# A nanobody against an archaeal exosome protein: interface notes

## The starting design

The target was an exosome protein from an unclassified member of Candidatus Bathyarchaeota, and the sequence used may be only one domain of it. The binder was a nanobody, a single antibody domain that usually reaches its target through three loops, CDR1, CDR2 and CDR3. Everything reported here, structures and outcomes alike, was computed; nothing was measured in an assay.

Target sequence: MHEEKLIKTAEITVFAHATEDEEKVKQAIKRIAPYEHSFEEQRLSGHYEDPITLLKSKISKKKEASDLLSNIISKLSSLDRQTLLDELPNRVDPQGNLFLRLDKQKAFNGKITLHENDPIRIKFKFQLPHKADPSLTIREYIVNLEEDET

Starting binder sequence: QVQLQESGGGLVQAGGSLRVSCAASGRGFSQLSVAWFRQAPGKEREFLAAMRLSGITDYGDSVRGRFTISRDYAKNSVDLQLDGLRPEDTAVYYCAAGRARKDPRNPENVPYWGQGTQVTVSS

In silico complex, binder last:
């Protein structure tokens, strides 16, 4: 039974601050998620002369969204994996969305590290079985990914 | 590198209740399925209860409806509530854990074991 295709989409969101090269920020995303991106850009009001651009990219292909989560889990350190699992109740909502926050600066080198300040945000939309507990089901999904790679 | 330690065993009269607990130390317990087994002298190890990471539980036929497994991820602990105890429930009770993809009802799939805690039920 191949029911592990629970992820429907992923959405990547990141701020590009006025002091940052917007194209370099897009490149950091592409190093983590090497798929075709159609970035949506929204100019926001920063403080005075410091405009901020919100960059969004939606991954609508189920295989790409699933591969993205698999790749992230495989490249996280064991400490970051444990942190993620410990904090899952706070990173999963009742609708089955999993929210990850990754280090934007380290992403330029393809390094995947959990980070809370000015992160690359990734939302994975899961379609969960009827009456399933979202955070426990997503915990099992993540742990199964890790076990498959070893 | 998970180490498991059971506690809460003891002597109880038939019809009574007891809660046995399993505390985990070391890394990775939160990534493992868990199970309880017991073994009476001269008998084979018997599966009692299991809980997968998803929260799905299974119980052995001899204890279904009397025993309840529960898990606390924050405390790295697993409990088994033993109700309606009978003299034939007398045994050493073992906590066990194994990989999430493997069926924890099979003792070959659970490489981590505690030392056991003795439960003795008197008439």

Residues are numbered sequentially along each chain, not by an antibody scheme. The starting design had no reliable predicted placement on the target, so no contact could be assigned to any of its residues. Its CDR1 carried the polar Ser30 and Gln31, its CDR2 ran through Arg52, Leu53 and Ser54, and its CDR3 was rich in positive charge, with Arg99, Arg101 and Lys102. This design was the first baseline.

## CDR1, CDR2 and the basic CDR3

The first variant carried p.Ser30Glu in CDR1, p.Arg52Pro and p.Leu53Phe in CDR2, and p.Arg99Asn in CDR3. It is predicted to be deleterious. Together the mutations added a negative charge and removed two positive ones, while Phe53 enlarged a greasy side chain. Neither the baseline nor the variant had a dependable pose, so the contacts cannot explain the result. The starting design remained the baseline.

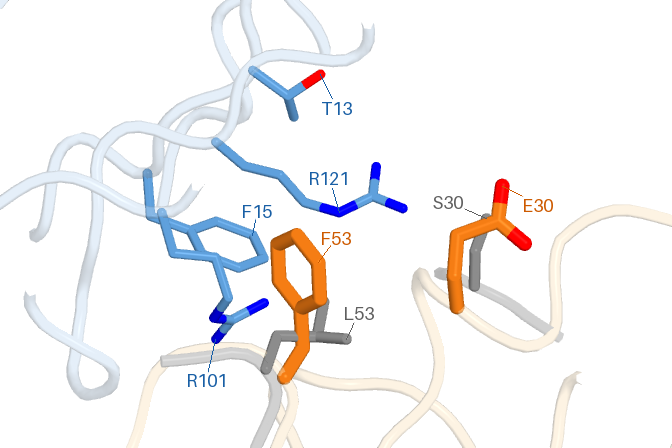
Close-up of p.Leu53Phe and p.Ser30Glu, with the old binder laid onto the new pose: old side chains gray, new ones orange, and target residues Thr13, Phe15, Arg101 and Arg121 blue. The close-ups each come from a single predicted structure, whose polar contacts are dashed; the discussion ignores those that don't recur across predictions.

The next variant combined p.Gly28Asn and p.Ser30Arg in CDR1, p.Leu53Met in CDR2 and p.Arg101Gln in CDR3. It, too, is predicted to be harmful. Arg30 brought a positive charge to CDR1, whereas Gln101 took one from CDR3; Met53 stayed hydrophobic. Again there was no trustworthy interface before or after, and no single mutation can be blamed. The baseline did not change.

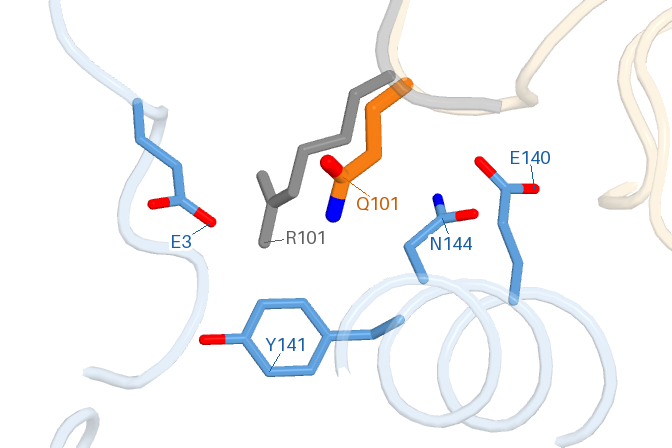
Close-up of p.Arg101Gln, with the old binder laid onto the new pose and target residues Glu3, Glu140, Tyr141 and Asn144 drawn.

Another variant joined p.Gln31Arg in CDR1 with p.Arg101Lys and p.Val110Ile in CDR3. This set is predicted to be strongly beneficial, and it became the new baseline. A confident pose now appeared. Arg31 hydrogen-bonded to the target's Gln82, packed against Leu85 and Val143, and formed a salt bridge with Glu146. Lys101 paired with Asp148, lay against Asn144 and Glu147, and hydrogen-bonded to Glu147 through its own backbone. Ile110 had no steady contact. The likely reason is that positive side chains suited this acidic part of the target, although Arg101 was already positive and the three mutations were not separated.

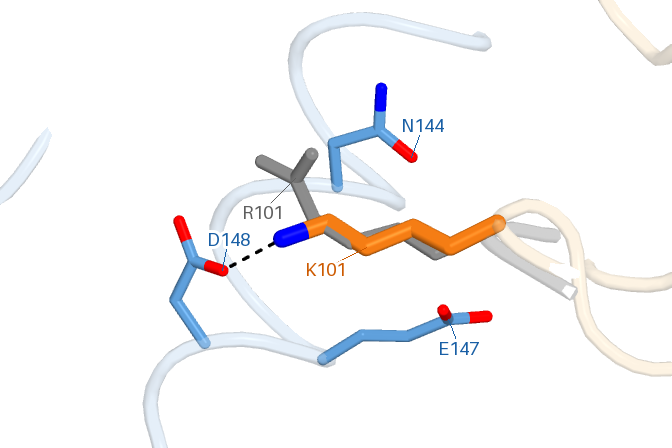
Close-up of p.Arg101Lys with target residues Asn144, Glu147 and Asp148.

## CDR2 beside the CDR1 and CDR3 anchors

On this baseline, a variant with p.Arg52Lys and p.Ser54Leu in CDR2 and p.Lys101Leu in CDR3 is predicted to be severely harmful. In the baseline, Arg52 only grazed the target's Glu140, while Ser54 sat snugly against it. Lys52 kept the charge, but Leu54 was bulkier and greasy, and Leu101 could not form the salt bridge to Asp148. That lost charge probably contributed. The predicted pose dissolved, and the baseline was kept.

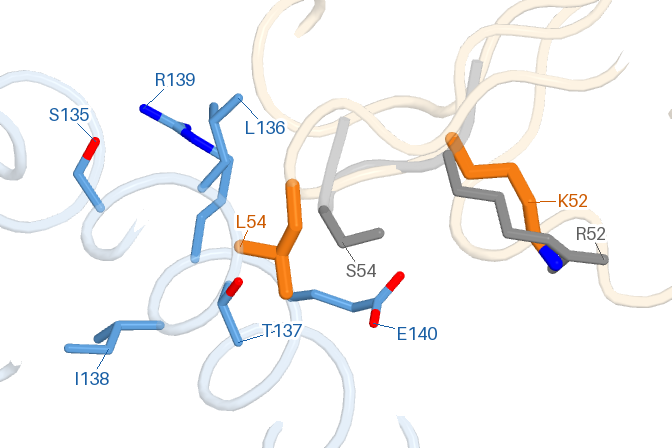
Close-up of p.Ser54Leu and p.Arg52Lys, with the variant laid onto the earlier design's pose and target residues Ser135, Leu136, Thr137, Ile138, Arg139 and Glu140 drawn.

A variant with p.Arg31His, p.Leu53Asn and p.Lys101Asn, one mutation in each loop, is predicted to be highly deleterious. Arg31 had bridged to Glu146, Leu53 had packed on Glu140 and Val143, and Lys101 had bridged to Asp148. Histidine is usually mostly uncharged near neutral pH, and asparagine is polar and neutral, so weaker charge pairing and a less hydrophobic CDR2 are plausible causes. No reliable placement survived, and the variant was set aside.

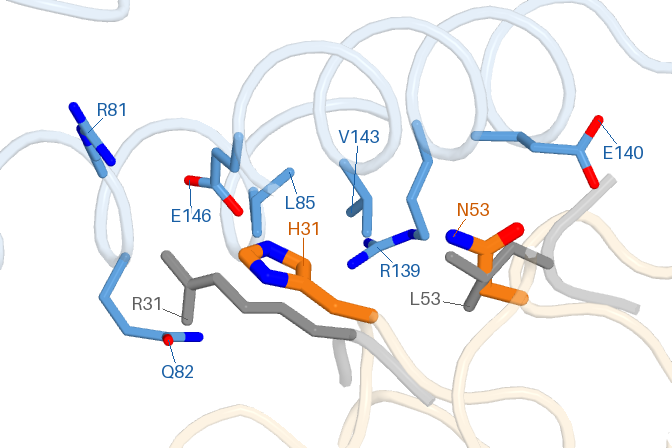
Close-up of p.Arg31His and p.Leu53Asn, with the variant laid onto the earlier design's pose and target residues Arg81, Gln82, Leu85, Arg139, Glu140, Val143 and Glu146 drawn.

The next variant held p.Ser30Ala and p.Arg31Val in CDR1, p.Ser54Gly in CDR2 and p.Lys101Arg in CDR3. It is predicted to be very harmful. Ser30 and Arg31 had both hydrogen-bonded to Gln82, and neither replacement side chain can do so. Val31 also lacked the charge that had faced Glu146, a likely part of the problem. Gly54 removed the side chain resting on Glu140, whereas Arg101 retained a positive charge. The confident pose was gone, and the baseline stood.

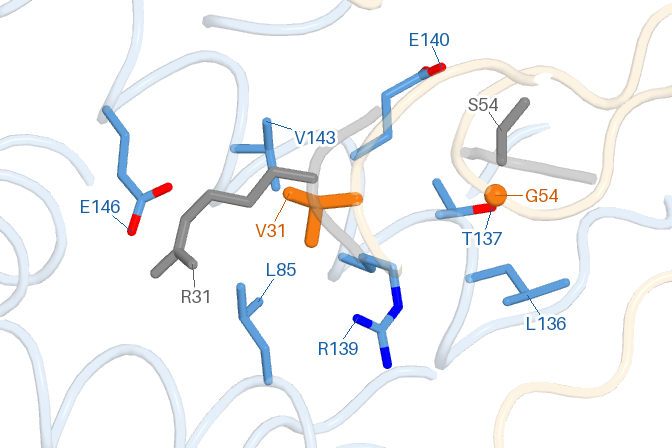
Close-up of p.Arg31Val and p.Ser54Gly, with the variant laid onto the earlier design's pose and target residues Leu85, Leu136, Thr137, Arg139, Glu140, Val143 and Glu146 drawn.

Next came p.Arg31Trp in CDR1, p.Ser54Glu in CDR2, and p.Arg99Phe with p.Lys101Glu in CDR3. The combination is predicted to be profoundly deleterious. Arg99 had packed on Glu147 and formed a salt bridge with it, alongside the Lys101 pairing with Asp148. Trp31 and Phe99 offered aromatic bulk without charge, while Glu54 and Glu101 were negative in an acidic neighborhood. Repulsion there probably added to the lost pairing. The baseline was retained.

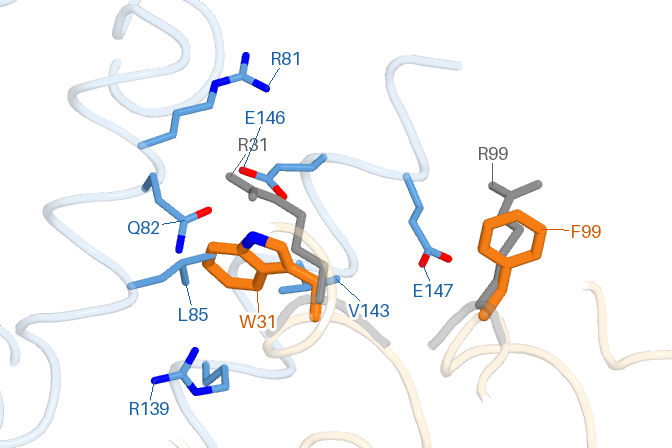
Close-up of p.Arg31Trp and p.Arg99Phe, with the variant laid onto the earlier design's pose and target residues Arg81, Gln82, Leu85, Arg139, Val143, Glu146 and Glu147 drawn.

## CDR1 and the arms of CDR3

A simpler variant contained p.Ser30Ala, p.Arg31Val and p.Lys101Arg, and is predicted to be severely deleterious. These three mutations had appeared earlier together with p.Ser54Gly; here Ser54 was intact, so changing it was not needed for a large loss. The hydrogen bonds to Gln82 and the Arg31 salt bridge to Glu146 were again at stake, and an uncharged Val31 is a reasonable suspect. Arg101 remained positive, so its share is unclear. This variant was not adopted.

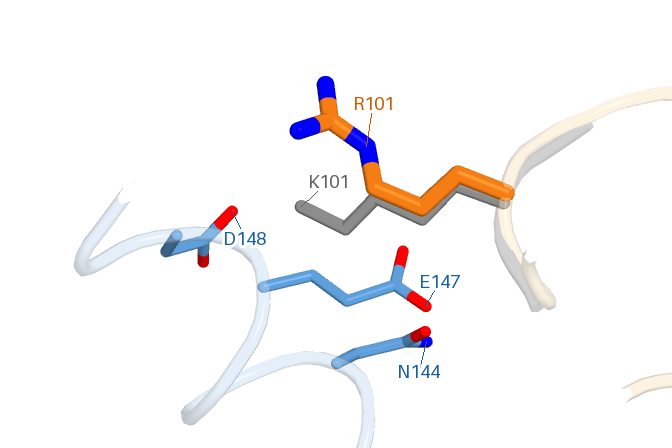
Close-up of p.Lys101Arg, with the variant laid onto the earlier design's pose and target residues Asn144, Glu147 and Asp148 drawn.

A variant with p.Ser30Ile, p.Arg31Tyr, p.Leu53Val and p.Arg99Gln is predicted to be strongly harmful, even though Lys101 was untouched. Ile30 could not replace the side-chain hydrogen bond to Gln82. Tyr31 and Gln99 were polar but neutral, so the salt bridges to Glu146 and Glu147 had no direct substitute, which probably mattered. Val53 stayed hydrophobic but was smaller than the leucine packed on Glu140 and Val143. The baseline carried on unchanged.

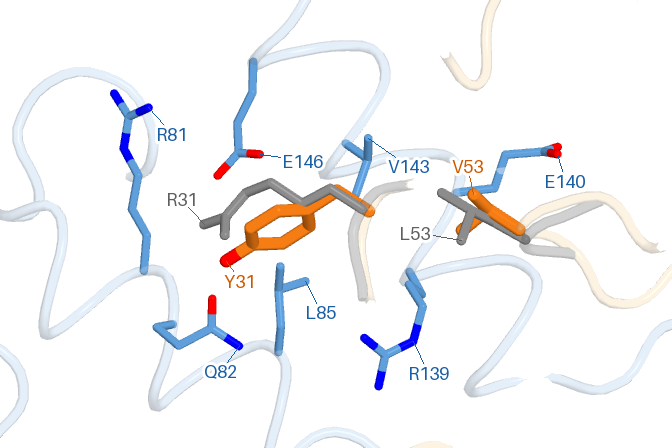
Close-up of p.Arg31Tyr and p.Leu53Val, with the variant laid onto the earlier design's pose and target residues Arg81, Gln82, Leu85, Arg139, Glu140, Val143 and Glu146 drawn.

Arg31 was kept in a variant with p.Arg52Trp and p.Leu53Arg in CDR2 and p.Arg99Asn and p.Lys101Leu in CDR3. This one is predicted to be drastically harmful. Both CDR3 changes removed positive charge opposite Glu147 and Asp148, the likeliest weakness. In CDR2, Trp52 replaced a residue with only marginal contact, and Arg53 exchanged hydrophobic packing for charge. Their separate effects are unknown. The model offered no firm pose, and the baseline held.

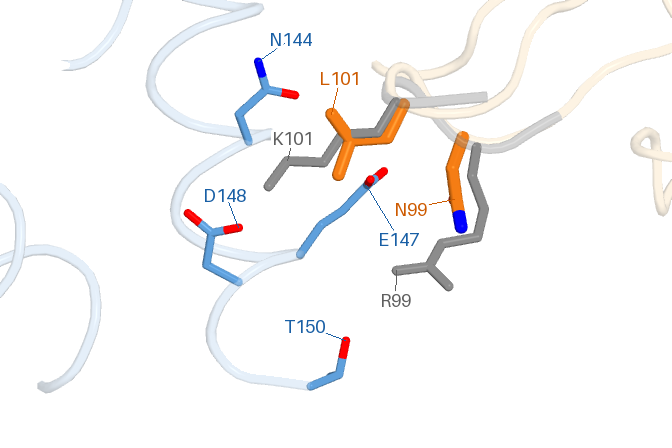
Close-up of p.Lys101Leu and p.Arg99Asn, with the variant laid onto the earlier design's pose and target residues Asn144, Glu147, Asp148 and Thr150 drawn.

A further variant changed p.Arg31His in CDR1, p.Ser54Thr and p.Gly55Ser in CDR2, and p.Arg99Tyr in CDR3. It is predicted to be extremely deleterious. The two CDR2 mutations were small and stayed polar or gained polarity, near Glu140 and, more loosely, Leu136. The larger chemical change was probably the loss of Arg99's charge opposite Glu147 and the weakening of Arg31's opposite Glu146. The baseline was unaffected.

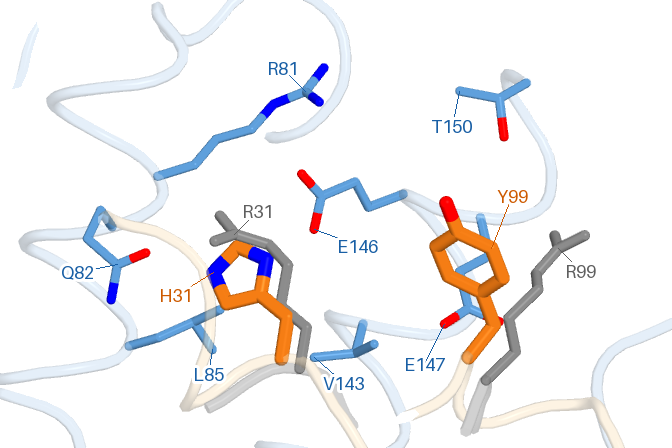
Close-up of p.Arg31His and p.Arg99Tyr with target residues Arg81, Gln82, Leu85, Val143, Glu146, Glu147 and Thr150.

## The small residues of CDR1 and CDR2

One variant left every charged contact residue in place and changed p.Ser30Ala, p.Ser54Ala and p.Gly55Met. It is nevertheless predicted to be severely harmful. Ala30 could not keep the side-chain hydrogen bond to Gln82, and Ala54 lost the hydroxyl from a residue packed against Glu140. Met55 put a long side chain where glycine had barely met Leu136. Crowding is a possible reason, but the three effects cannot be separated. The baseline remained in use.

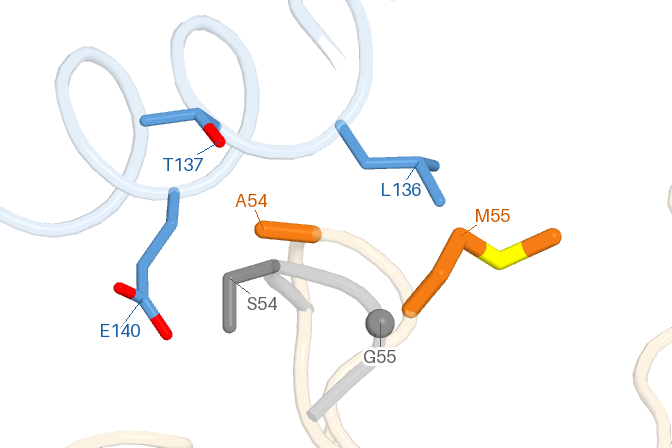
Close-up of p.Ser54Ala and p.Gly55Met, with the variant laid onto the earlier design's pose and target residues Leu136, Thr137 and Glu140 drawn.

## The CDR3 backbone at position 100

A variant with p.Arg31Asp, p.Ala100Pro and p.Lys101Arg is predicted to be intensely deleterious. Ala100 had hydrogen-bonded to Glu147 through its backbone, and proline changes the backbone itself. Asp31 reversed the charge facing Glu146, so repulsion is a likely contributor. Arg101 preserved its charge. No confident interface remained, and the baseline was not replaced.

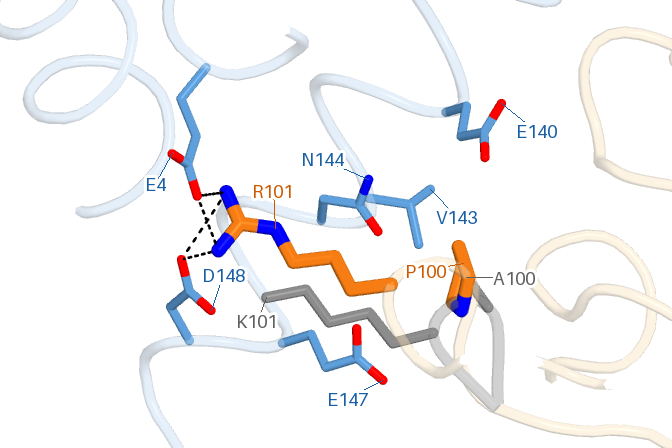
Close-up of p.Lys101Arg and p.Ala100Pro with target residues Glu4, Glu140, Val143, Asn144, Glu147 and Asp148.

The combination p.Arg31Asn, p.Ala100Ser and p.Lys101Thr is also predicted to be strongly deleterious. Ser100 was a modest change with an ordinary backbone, so the contact to Glu147 was not obviously ruled out. Asn31 and Thr101, however, were neutral where the baseline had paired with Glu146 and Asp148, which probably cost more. The variant went no further.

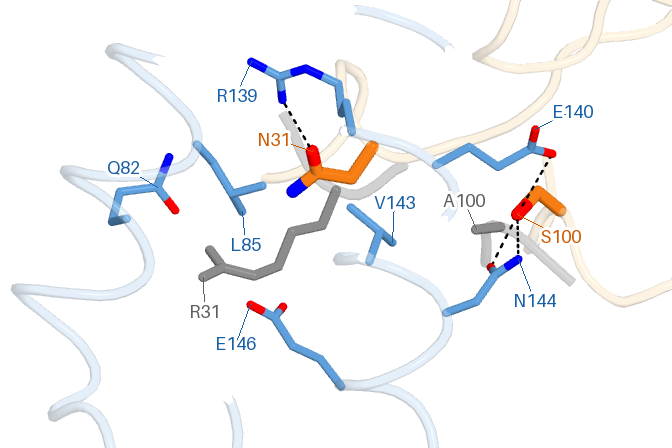
Close-up of p.Arg31Asn and p.Ala100Ser with target residues Gln82, Leu85, Arg139, Glu140, Val143, Asn144 and Glu146.

With p.Arg31Val, p.Ala100Val and p.Lys101Arg, the outcome is predicted to be gravely harmful. Val100 was bulkier than alanine beside Glu147, while Val31 once more lacked a charge for Glu146, the more familiar likely cause. Arg101 was still positive. Since the mutations came together, the effect of Val100 alone is unresolved. The baseline stayed.

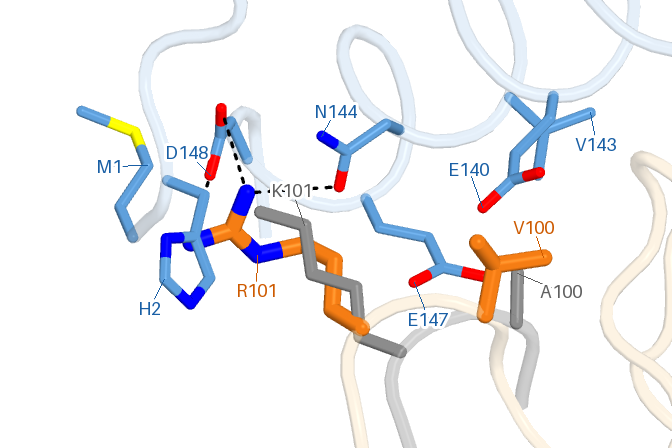
Close-up of p.Lys101Arg and p.Ala100Val with target residues Met1, His2, Glu140, Val143, Asn144, Glu147 and Asp148.

## Loop positions 33, 56, 102 and 106

A variant with p.Ser33Asn in CDR1, p.Ile56Val in CDR2, and p.Lys102Gly and p.Asn106Arg in CDR3 is predicted to be beneficial, and it became the new baseline. None of these residues touched the target steadily before or after. Gly102 removed a positive charge and Arg106 introduced one elsewhere in the loop. Direct contacts therefore do not explain the gain, and no mutation can be singled out.

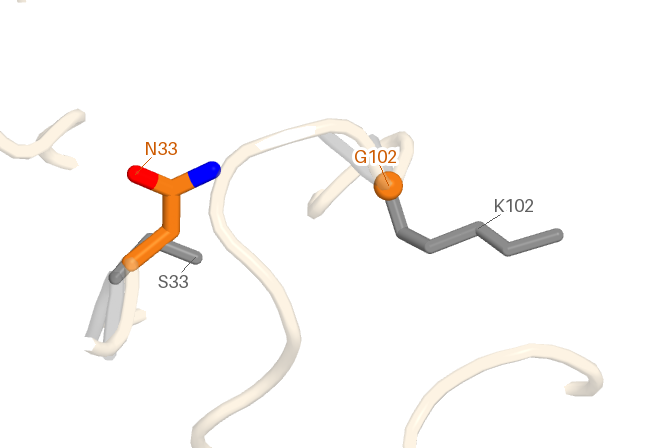
Close-up of p.Ser33Asn and p.Lys102Gly, with no target residue close enough to be drawn.

## The complete interface

That last variant was the best design overall and is predicted to be far better than the start. It carried p.Gln31Arg, p.Ser33Asn, p.Ile56Val, p.Arg101Lys, p.Lys102Gly, p.Asn106Arg and p.Val110Ile. Its confident modelled interface kept the Arg31, Arg99 and Lys101 salt bridges, with framework Tyr73 packed on Leu136 and Arg139.

Final binder sequence: QVQLQESGGGLVQAGGSLRVSCAASGRGFSRLNVAWFRQAPGKEREFLAAMRLSGVTDYGDSVRGRFTISRDYAKNSVDLQLDGLRPEDTAVYYCAAGRAKGDPRRPENIPYWGQGTQVTVSS

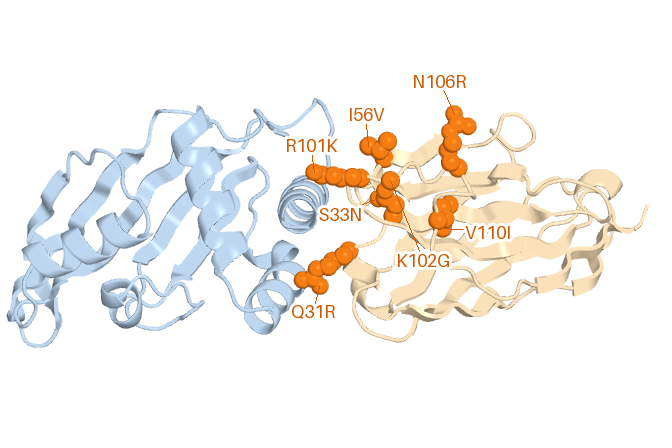
The whole final complex, with the target pale blue, the binder pale orange, and the side chains that differ from the start shown as orange spheres.

## What this target wants from a binder

The predictions favor a binder that brings positive charge to the acidic helical stretch around Glu146, Glu147 and Asp148. Position 31 appears to want arginine, which also reaches Gln82, Leu85 and Val143; every replacement tried there accompanied a large predicted loss, though never alone. Position 99 likewise favors arginine. At position 101, lysine belongs to the best design, and neutral or negative replacements fared badly in combination. Arginine there was never tested alone on the confident pose, so it is not excluded.

Between these anchors, the model favors leucine at 53 against Arg139, Glu140 and Val143, serine at 30 and 54, and glycine at 55. The variant that altered only 30, 54 and 55 suggests that keeping the charges is not enough, without showing which small residue matters most. Alanine at 100 is the safest choice on this evidence, with its backbone meeting Glu147. What to avoid is negative charge facing the acidic stretch, loss of the basic side chains, and casual changes to the small CDR2 residues. Positions without direct contact can still matter, for reasons the contacts do not reveal.